# Nanobody changes at the surface of a DNA transformation protein

The target is a DNA transformation protein from Alphaproteobacteria.

Target sequence: MSISDADIAFAKELFAPLGGVTHRKMFGGICLYRDGDIFALVSSEGQIYLKALGNVASTMADDGSSQFHNMPYWSLPDSALDDPEAACDLARISMASLS

Starting nanobody, numbered sequentially along the chain: QVQLQESGGGLVQAGGSLRLSCAASGNTSNISIMGWYRQAPGKERELVASITRSGFAVYADSVKGRFTISRDNAKNTVYLQMNSLKPEDTAVYYCAALDSLYTGPFDLYRGEGLYWGQGTQVTVSS

Co-folded model of the target and the binder:
Amino acid sequence: MSISDADIAFAKELFAPLGGVTHRKMFGGICLYRDGDIFALVSSEGQIYLKALGNVASTMADDGSSQFHNMPYWSLPDSALDDPEAACDLARISMASLS
Amino acid sequence: QVQLQESGGGLVQAGGSLRLSCAASGNTSNISIMGWYRQAPGKERELVASITRSGFAVYADSVKGRFTISRDNAKNTVYLQMNSLKPEDTAVYYCAALDSLYTGPFDLYRGEGLYWGQGTQVTVSS
Repeated sequence: MSISDADIAFAKELFAPLGGVTHRKMFGGICLYRDGDIFALVSSEGQIYLKALGNVASTMADDGSSQFHNMPYWSLPDSALDDPEAACDLARISMASLS
Repeated sequence: QVQLQESGGGLVQAGGSLRLSCAASGNTSNISIMGWYRQAPGKERELVASITRSGFAVYADSVKGRFTISRDNAKNTVYLQMNSLKPEDTAVYYCAALDSLYTGPFDLYRGEGLYWGQGTQVTVSS
């Protein structure tokens, strides 16, 4: 199974306010980059995950986010799927956790 | 640009409480993440808590369970409720904000890329 064009378009539109967002198709899904740095992935089923470490990752887990396999990617809360401002703010704070 | 004005600092005995407020003014339409940082004498500035527009909050381990960050988007104001204060919490507390249009380097923990208030002193006596 592979990601649909609709799922790709949705994810790119959701994060477009970040600026500088690109993607690469990888293994049935996509990886999302901001200015060349990976910050998210979208699975073949269309689930969006943010790369996060530290207290950001633990807070996402406590709030009910699922981890993508055993990798540092945590599912975007459903409340953010219709709210690009919320999704982008969460992406900004999760990206900042990686430094 | 954006101006941040803190209030609510002061002197309090250990075990007491304080509530800090920070009002943003100027070009506030693009304020994204807001937060509180602190700097004790001879130490580096450290993150205390940060919060997104939707209310996602992250805390330093040293303050979890004692401090609560909250935000009123209509007033462009962020609050820090500080309970069970300890002498180790003594510091200048700085409000900080991220402009969503900022494209330069951003570091949540060091505070790079943020606008800053002038700070408010919190002193916790034993």

All structures and effects on binding described here are computed, and none has been measured.

## CDR1, CDR2 and the target helices

The first mutant of the starting nanobody, our initial template, is I33F+R53L. Ile33 in CDR1 rests against target Arg92 and Ile93. Arg53 in CDR2 forms salt bridges with target Glu85 and Asp89, plus a backbone hydrogen bond to Asp89. The mutant is predicted to bind much more weakly, and it has no reliable pose. Leucine cannot pair with the acids, and phenylalanine may crowd the helix, but the two effects cannot be separated.

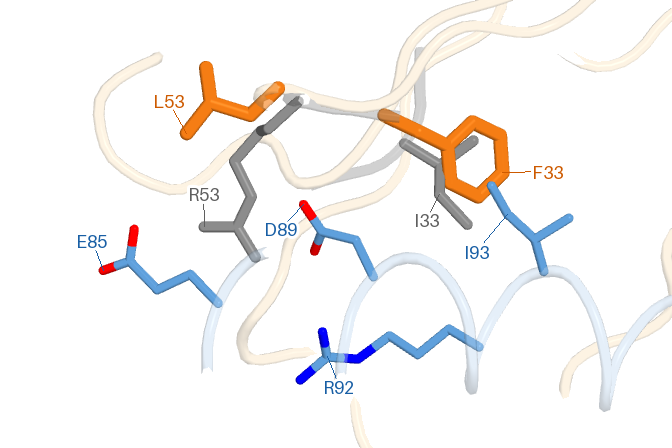
I33F+R53L beside target Glu85, Asp89, Arg92 and Ile93, with old side chains in gray, new ones in orange and target residues in blue. Only one of the repeated predictions is pictured each time, with dashes for its possible hydrogen bonds; the description keeps to bonds found in a majority of the models.

F56K changes a CDR2 ring that lies among target Val56, Thr59, Met60, Leu90 and Ile93. Predicted binding is greatly reduced, and the nanobody can no longer be placed with confidence. These residues make a largely hydrophobic patch across two helices, where lysine would probably lose water from its charge with little in return.

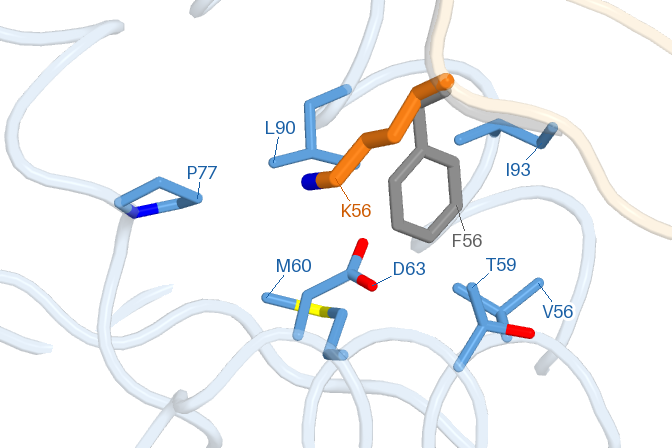
F56K laid onto the template pose, with target residues including Val56, Met60, Leu90 and Ile93.

In CDR3, S100E puts an acid where serine only grazes target Arg92. The result is far inferior by the score. A salt bridge looks possible on paper, but no dependable pose emerges, and the serine's slight contact does not explain so large a loss.

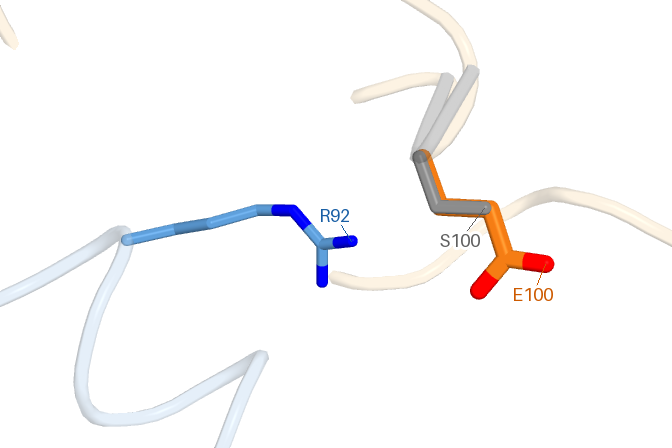
S100E beside target Arg92.

R53Y exchanges the arginine paired with target Glu85 and Asp89 for an aromatic residue. This mutant is predicted to bind more weakly, so the template stands. Its placement is uncertain, but the likely cost is the missing charge: tyrosine can donate a hydrogen bond, yet it cannot form either salt bridge.

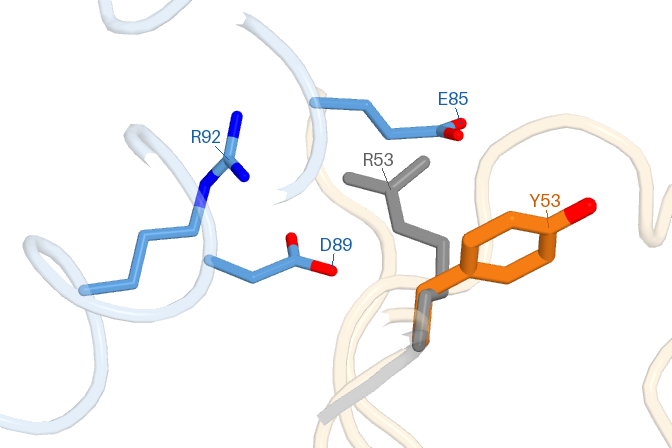
R53Y laid onto the template pose, near target Glu85, Asp89 and Arg92.

## CDR3 around target Arg34 and Arg92

S100Y+Y102F alters two peripheral CDR3 residues, Ser100 brushing target Arg92 and Tyr102 brushing target Arg34. Predicted binding is sharply reduced, with no trustworthy pose to inspect. Since glutamate at position 100 also fares badly, the loop may need a small residue there, though the loss of the Tyr102 hydroxyl could contribute.

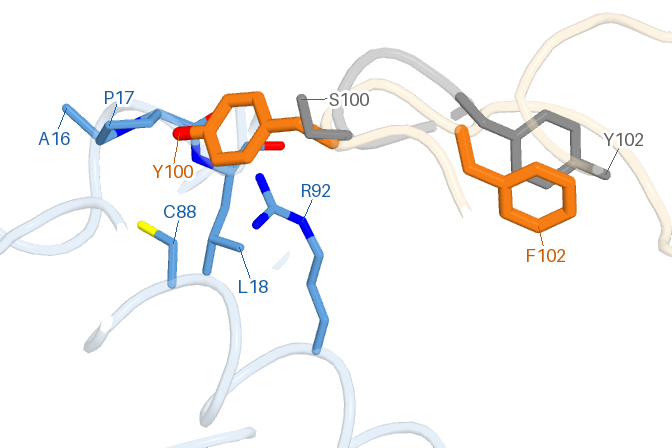
S100Y+Y102F laid onto the template pose, with target Ala16, Pro17, Leu18, Cys88 and Arg92.

L98F+T103R enlarges two other CDR3 residues. Leu98 lies against target Arg92, while Thr103 just reaches target Arg34. The pair is predicted to bind much more tightly and becomes the template. Phe98 keeps the contact with target Arg92, and Arg103 donates a hydrogen bond to the backbone of target Pro17, despite approaching the positive charge of Arg92. Target Asp89 gains a contact with binder Ile33 and loses its salt bridge to binder Arg53. A flat ring may suit the target arginine better than leucine does, and the long Arg103 may reach polar groups that threonine cannot, but neither change is tested alone.

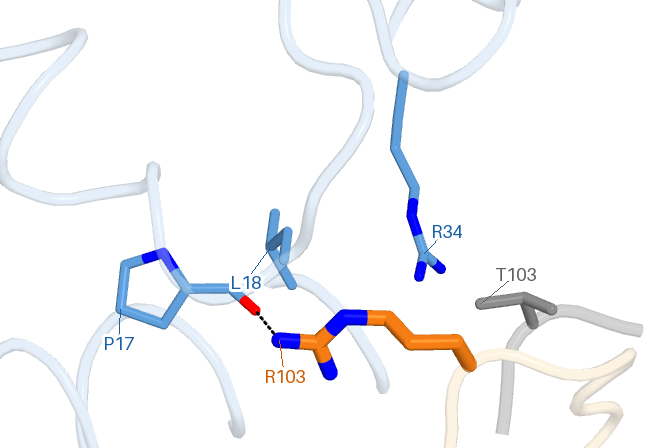
T103R with target Pro17, Leu18 and Arg34.

F106Y adds a hydroxyl to a CDR3 ring that, in this template, leans on target Arg92. Predicted binding is improved, and the change is carried forward. Tyr106 contacts both Arg92 and Ala96 of the target. Binder Arg53 recovers its salt bridge and backbone hydrogen bond to target Asp89, while binder Ser32 and Arg103 lose their hydrogen bonds to target Asp89 and Pro17, respectively. The hydroxyl has no evident partner, so the benefit may come from a small shift in how the loops sit on the helix.

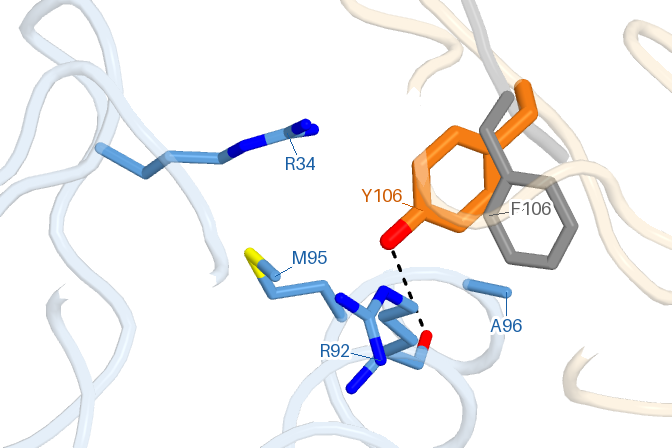
F106Y with the old binder laid onto the new pose, near target Arg34, Arg92, Met95 and Ala96.

## CDR1 and CDR3 along the last target helix

I33P+L108I changes the CDR1 isoleucine on target Arg92 and Ile93, together with the CDR3 leucine on target Ala96. By the score, this mutant is far inferior. Pro33 still meets both target residues and adds Asp89, but Ile108 only skims target Ala96 and Ser99. In CDR2, Arg53 loses its salt bridge to target Asp89 and Phe56 loses contact with target Ile93. Proline's constrained backbone or isoleucine's earlier branch could each disturb the fit of neighboring loops.

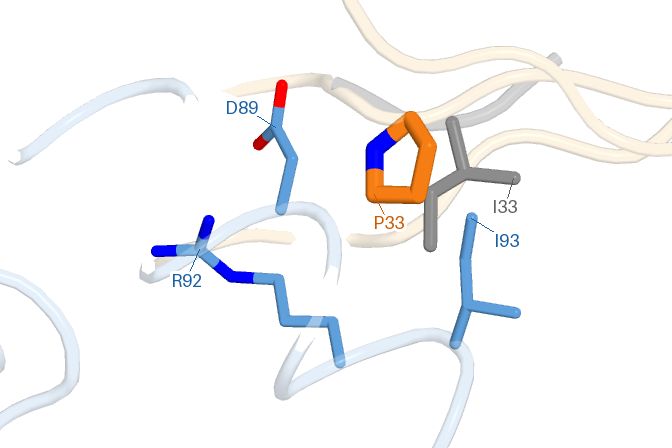
I33P against target Asp89, Arg92 and Ile93.

I33T makes that same contact with target Arg92 and Ile93 smaller and more polar. The nanobody is predicted to bind far more weakly and finds no convincing pose. Threonine retains the branching of isoleucine, which suggests that branching is insufficient and that this position needs nonpolar bulk of a particular shape.

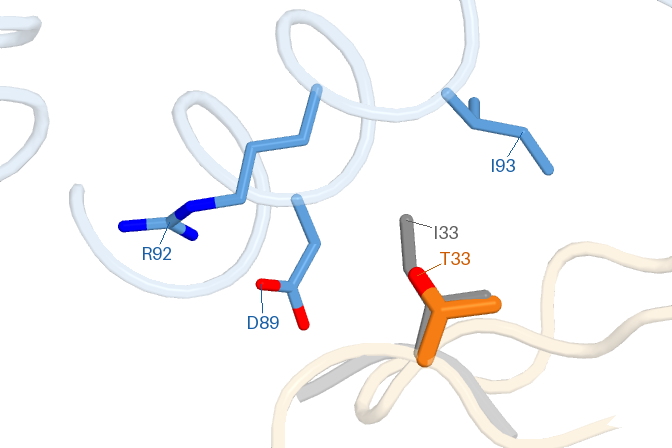
I33T laid onto the template pose, with target Asp89, Arg92 and Ile93.

## The CDR3 rim and the CDR2 face

Y102S removes a CDR3 ring from a residue that now makes a backbone hydrogen bond to target Arg34. The mutant is superior by the score and takes over as the template. Ser102 itself hardly meets Arg34, but contacts appear elsewhere: binder Ser54 with target Ala86, binder Leu108 with target Ser97, and a hydrogen bond from binder Tyr109 to the backbone of target Asn55. Less bulk at the rim probably lets the rest of the interface settle closer.

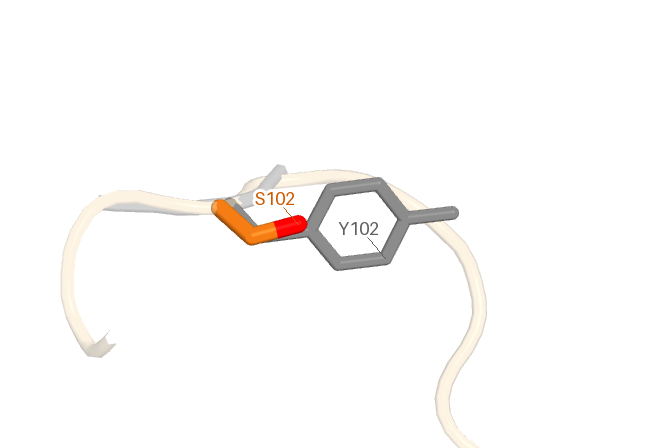
Y102S, with no target residue near enough to be drawn.

R53N puts a short, neutral amide in place of the CDR2 arginine that bridges target Glu85 and Asp89. Predicted binding is greatly reduced. Asn53 holds no lasting contact, and in CDR3, Arg103 loses a salt bridge to target Asp35 while Leu108 loses a backbone hydrogen bond to target Ala96. Taken with the leucine and tyrosine mutants, this suggests that reach and positive charge matter here, even with target Arg92 nearby.

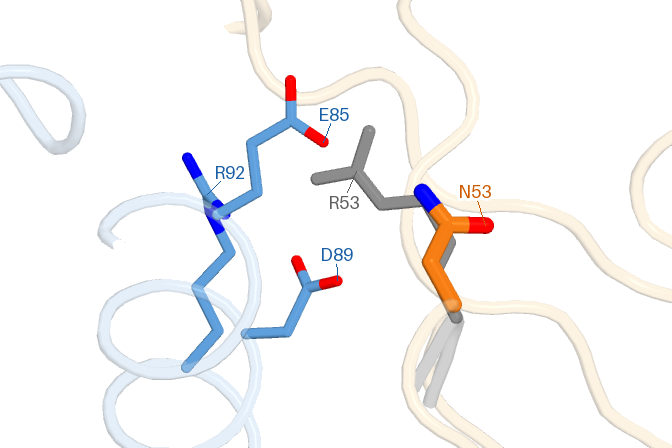
R53N with target Glu85, Asp89 and Arg92.

F56N brings the same amide to the CDR2 position covering target Val56, Thr59, Met60, Leu90 and Ile93. This mutant is predicted to bind much more weakly, and its pose is unresolved. Asparagine is uncharged, so the earlier lysine result probably reflects loss of the ring as well as any penalty for burying a charge.

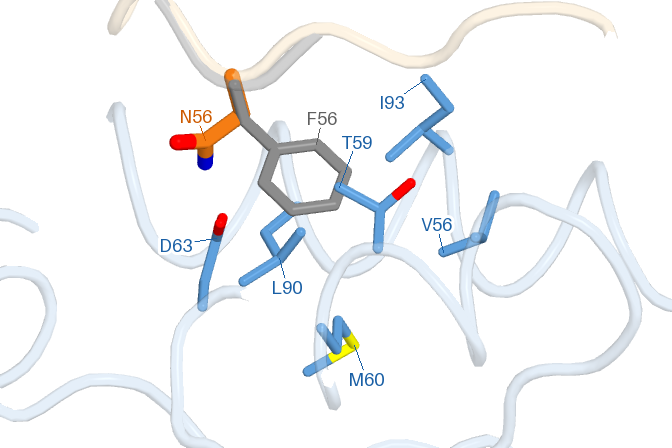
F56N laid onto the template pose, among target Val56, Thr59, Met60, Asp63, Leu90 and Ile93.

R103K swaps one positive CDR3 residue for another. In the template, Arg103 lies against target Gly19 and pairs with target Asp35, close to the like charge of Arg34. The score places this mutant far below the template. Lys103 has no persistent partner, and in CDR2, Ser54 and Val58 lose their contacts with target Ala86 and Asn55. Charge alone seems insufficient; the longer reach and flat guanidinium group of arginine probably allow packing and ion pairing at once.

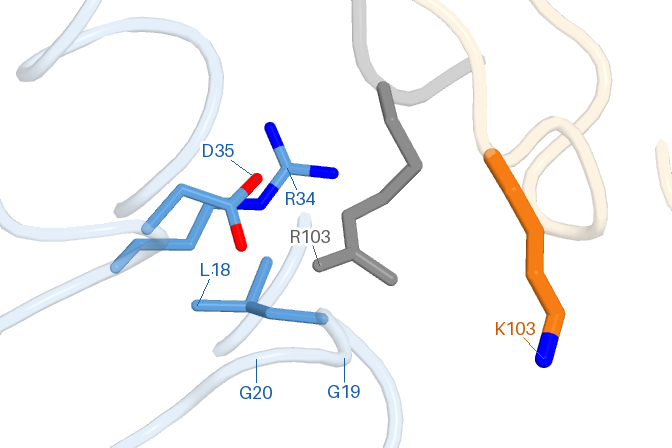
R103K near target Leu18, Gly19, Gly20, Arg34 and Asp35.

## CDR2 and CDR3 side chains near target Ala96, Ile93 and Arg34

Y106T shortens the CDR3 residue that spans target Arg92 and Ala96. Predicted binding is strongly reduced. Thr106 makes no stable contact, binder Arg103 leaves target Gly19, and the backbone hydrogen bond between binder Leu108 and target Ala96 disappears. The ring likely both covers the helix and supports the surrounding loop.

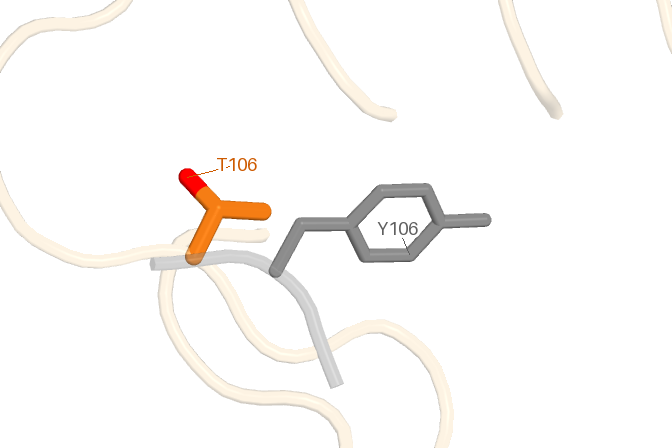
Y106T with the old binder laid onto the new pose and no target residue near enough to be drawn.

S50G removes a CDR2 side chain that has only a glancing contact with target Ile93. The mutant is predicted to bind far more weakly. Gly50 does not engage the target, binder Val58 loses target Asn55, and binder Leu108 loses both its backbone bond to target Ala96 and its contact with Ser97. The serine's own contact cannot account for this, so it may act by holding its neighbors in place.

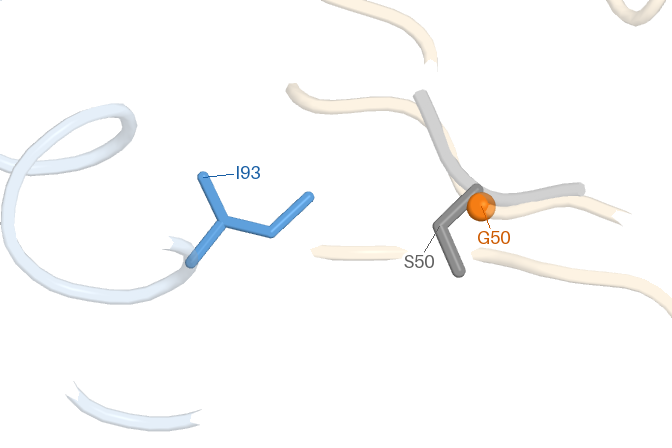
S50G beside target Ile93.

F56L keeps a hydrophobic CDR2 side chain over target Val56, Thr59, Met60, Leu90 and Ile93, but makes it aliphatic. It is far inferior by the score and yields no secure pose. With lysine, asparagine and leucine all disfavored, the patch appears to need the size and flat shape of phenylalanine as well as its hydrophobicity.

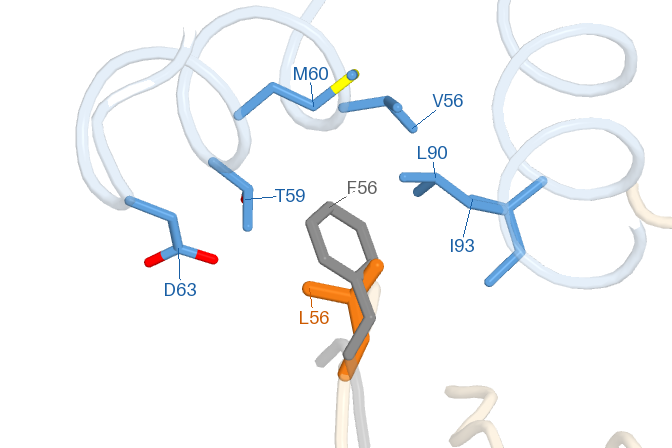
F56L among target Val56, Thr59, Met60, Asp63, Leu90 and Ile93.

S102G trims the CDR3 serine that lightly touches target Arg34. Predicted binding is much reduced. Gly102 touches Arg34 just as lightly, but neighboring Arg103 loses its contact with target Gly19, and binder Phe56 parts from target Val56. Serine is thus favored over both tyrosine and glycine, perhaps because it avoids the bulk of one and the backbone freedom of the other.

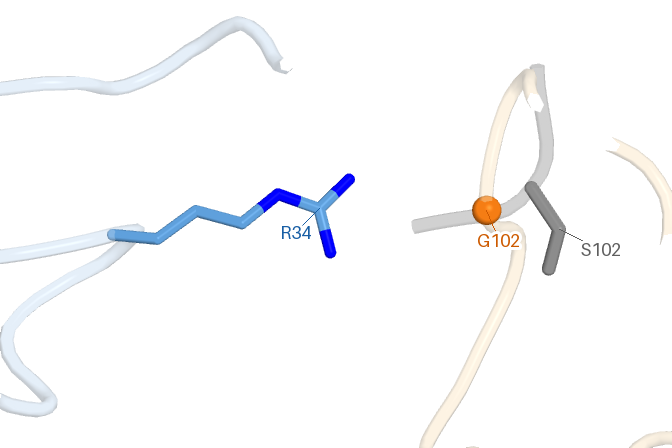
S102G beside target Arg34.

Y106Q+D107S changes adjacent CDR3 residues: the tyrosine on target Arg92 and Ala96, and an aspartate at the fringe of target Ala96 and Ser99. This mutant is predicted to bind much more weakly and is set aside. Gln106 only brushes target Ser99, Ser107 has no consistent contact, and binder Leu108 comes away from target Ile93. The threonine mutant suggests that losing the ring could be enough, although the effect of D107S alone is unknown.

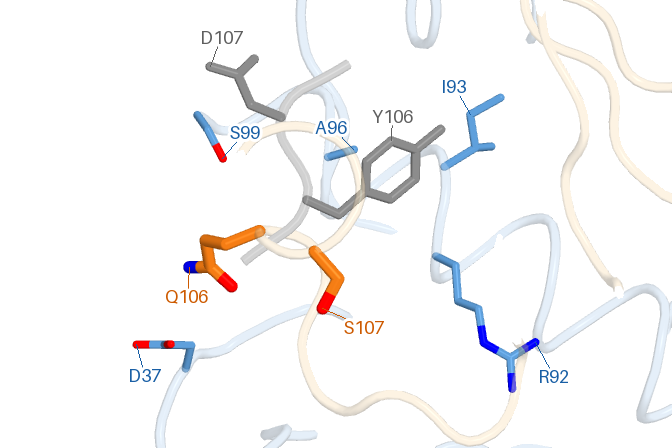
Y106Q+D107S with target Asp37, Arg92, Ile93, Ala96 and Ser99.

## The whole interface

The best design carries L98F+Y102S+T103R+F106Y, all in CDR3. It is predicted to bind much more tightly than the starting nanobody, and its interface is modelled with confidence.

Final sequence: QVQLQESGGGLVQAGGSLRLSCAASGNTSNISIMGWYRQAPGKERELVASITRSGFAVYADSVKGRFTISRDNAKNTVYLQMNSLKPEDTAVYYCAAFDSLSRGPYDLYRGEGLYWGQGTQVTVSS

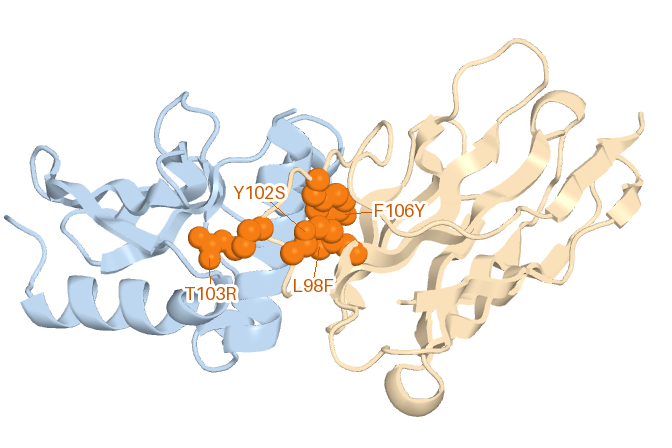
The final complex, with the target in pale blue, the binder in pale orange and the side chains of L98F+Y102S+T103R+F106Y as orange spheres.

The predictions favor a binder that covers the hydrophobic surface around target Ile93 with closely fitting side chains. That means phenylalanine at binder position 56, spanning two target helices, and isoleucine at 33, against target Arg92 and Ile93. Binder Leu108 continues this contact toward target Ala96 and Ser97. An aromatic ring is favored at 106, preferably tyrosine, over target Arg92 and Ala96. Binder Phe98 also lies on Arg92, though its benefit is seen only together with Arg103.

Around this core, the predictions favor arginine at binder position 53 for target Glu85 and Asp89, and at 103 for target Asp35 and Gly19. Serine is the preferred residue among those tried at 50, 100 and 102, even though these positions make little direct contact.

The changes to avoid, on this computed evidence, are removing the rings at 56 and 106, neutralizing Arg53, enlarging Ser100, and putting glycine at 50 or 102. Even the conservative F56L and R103K carry large predicted costs, so this surface appears to select for side-chain shape and reach as well as for charge and hydrophobicity.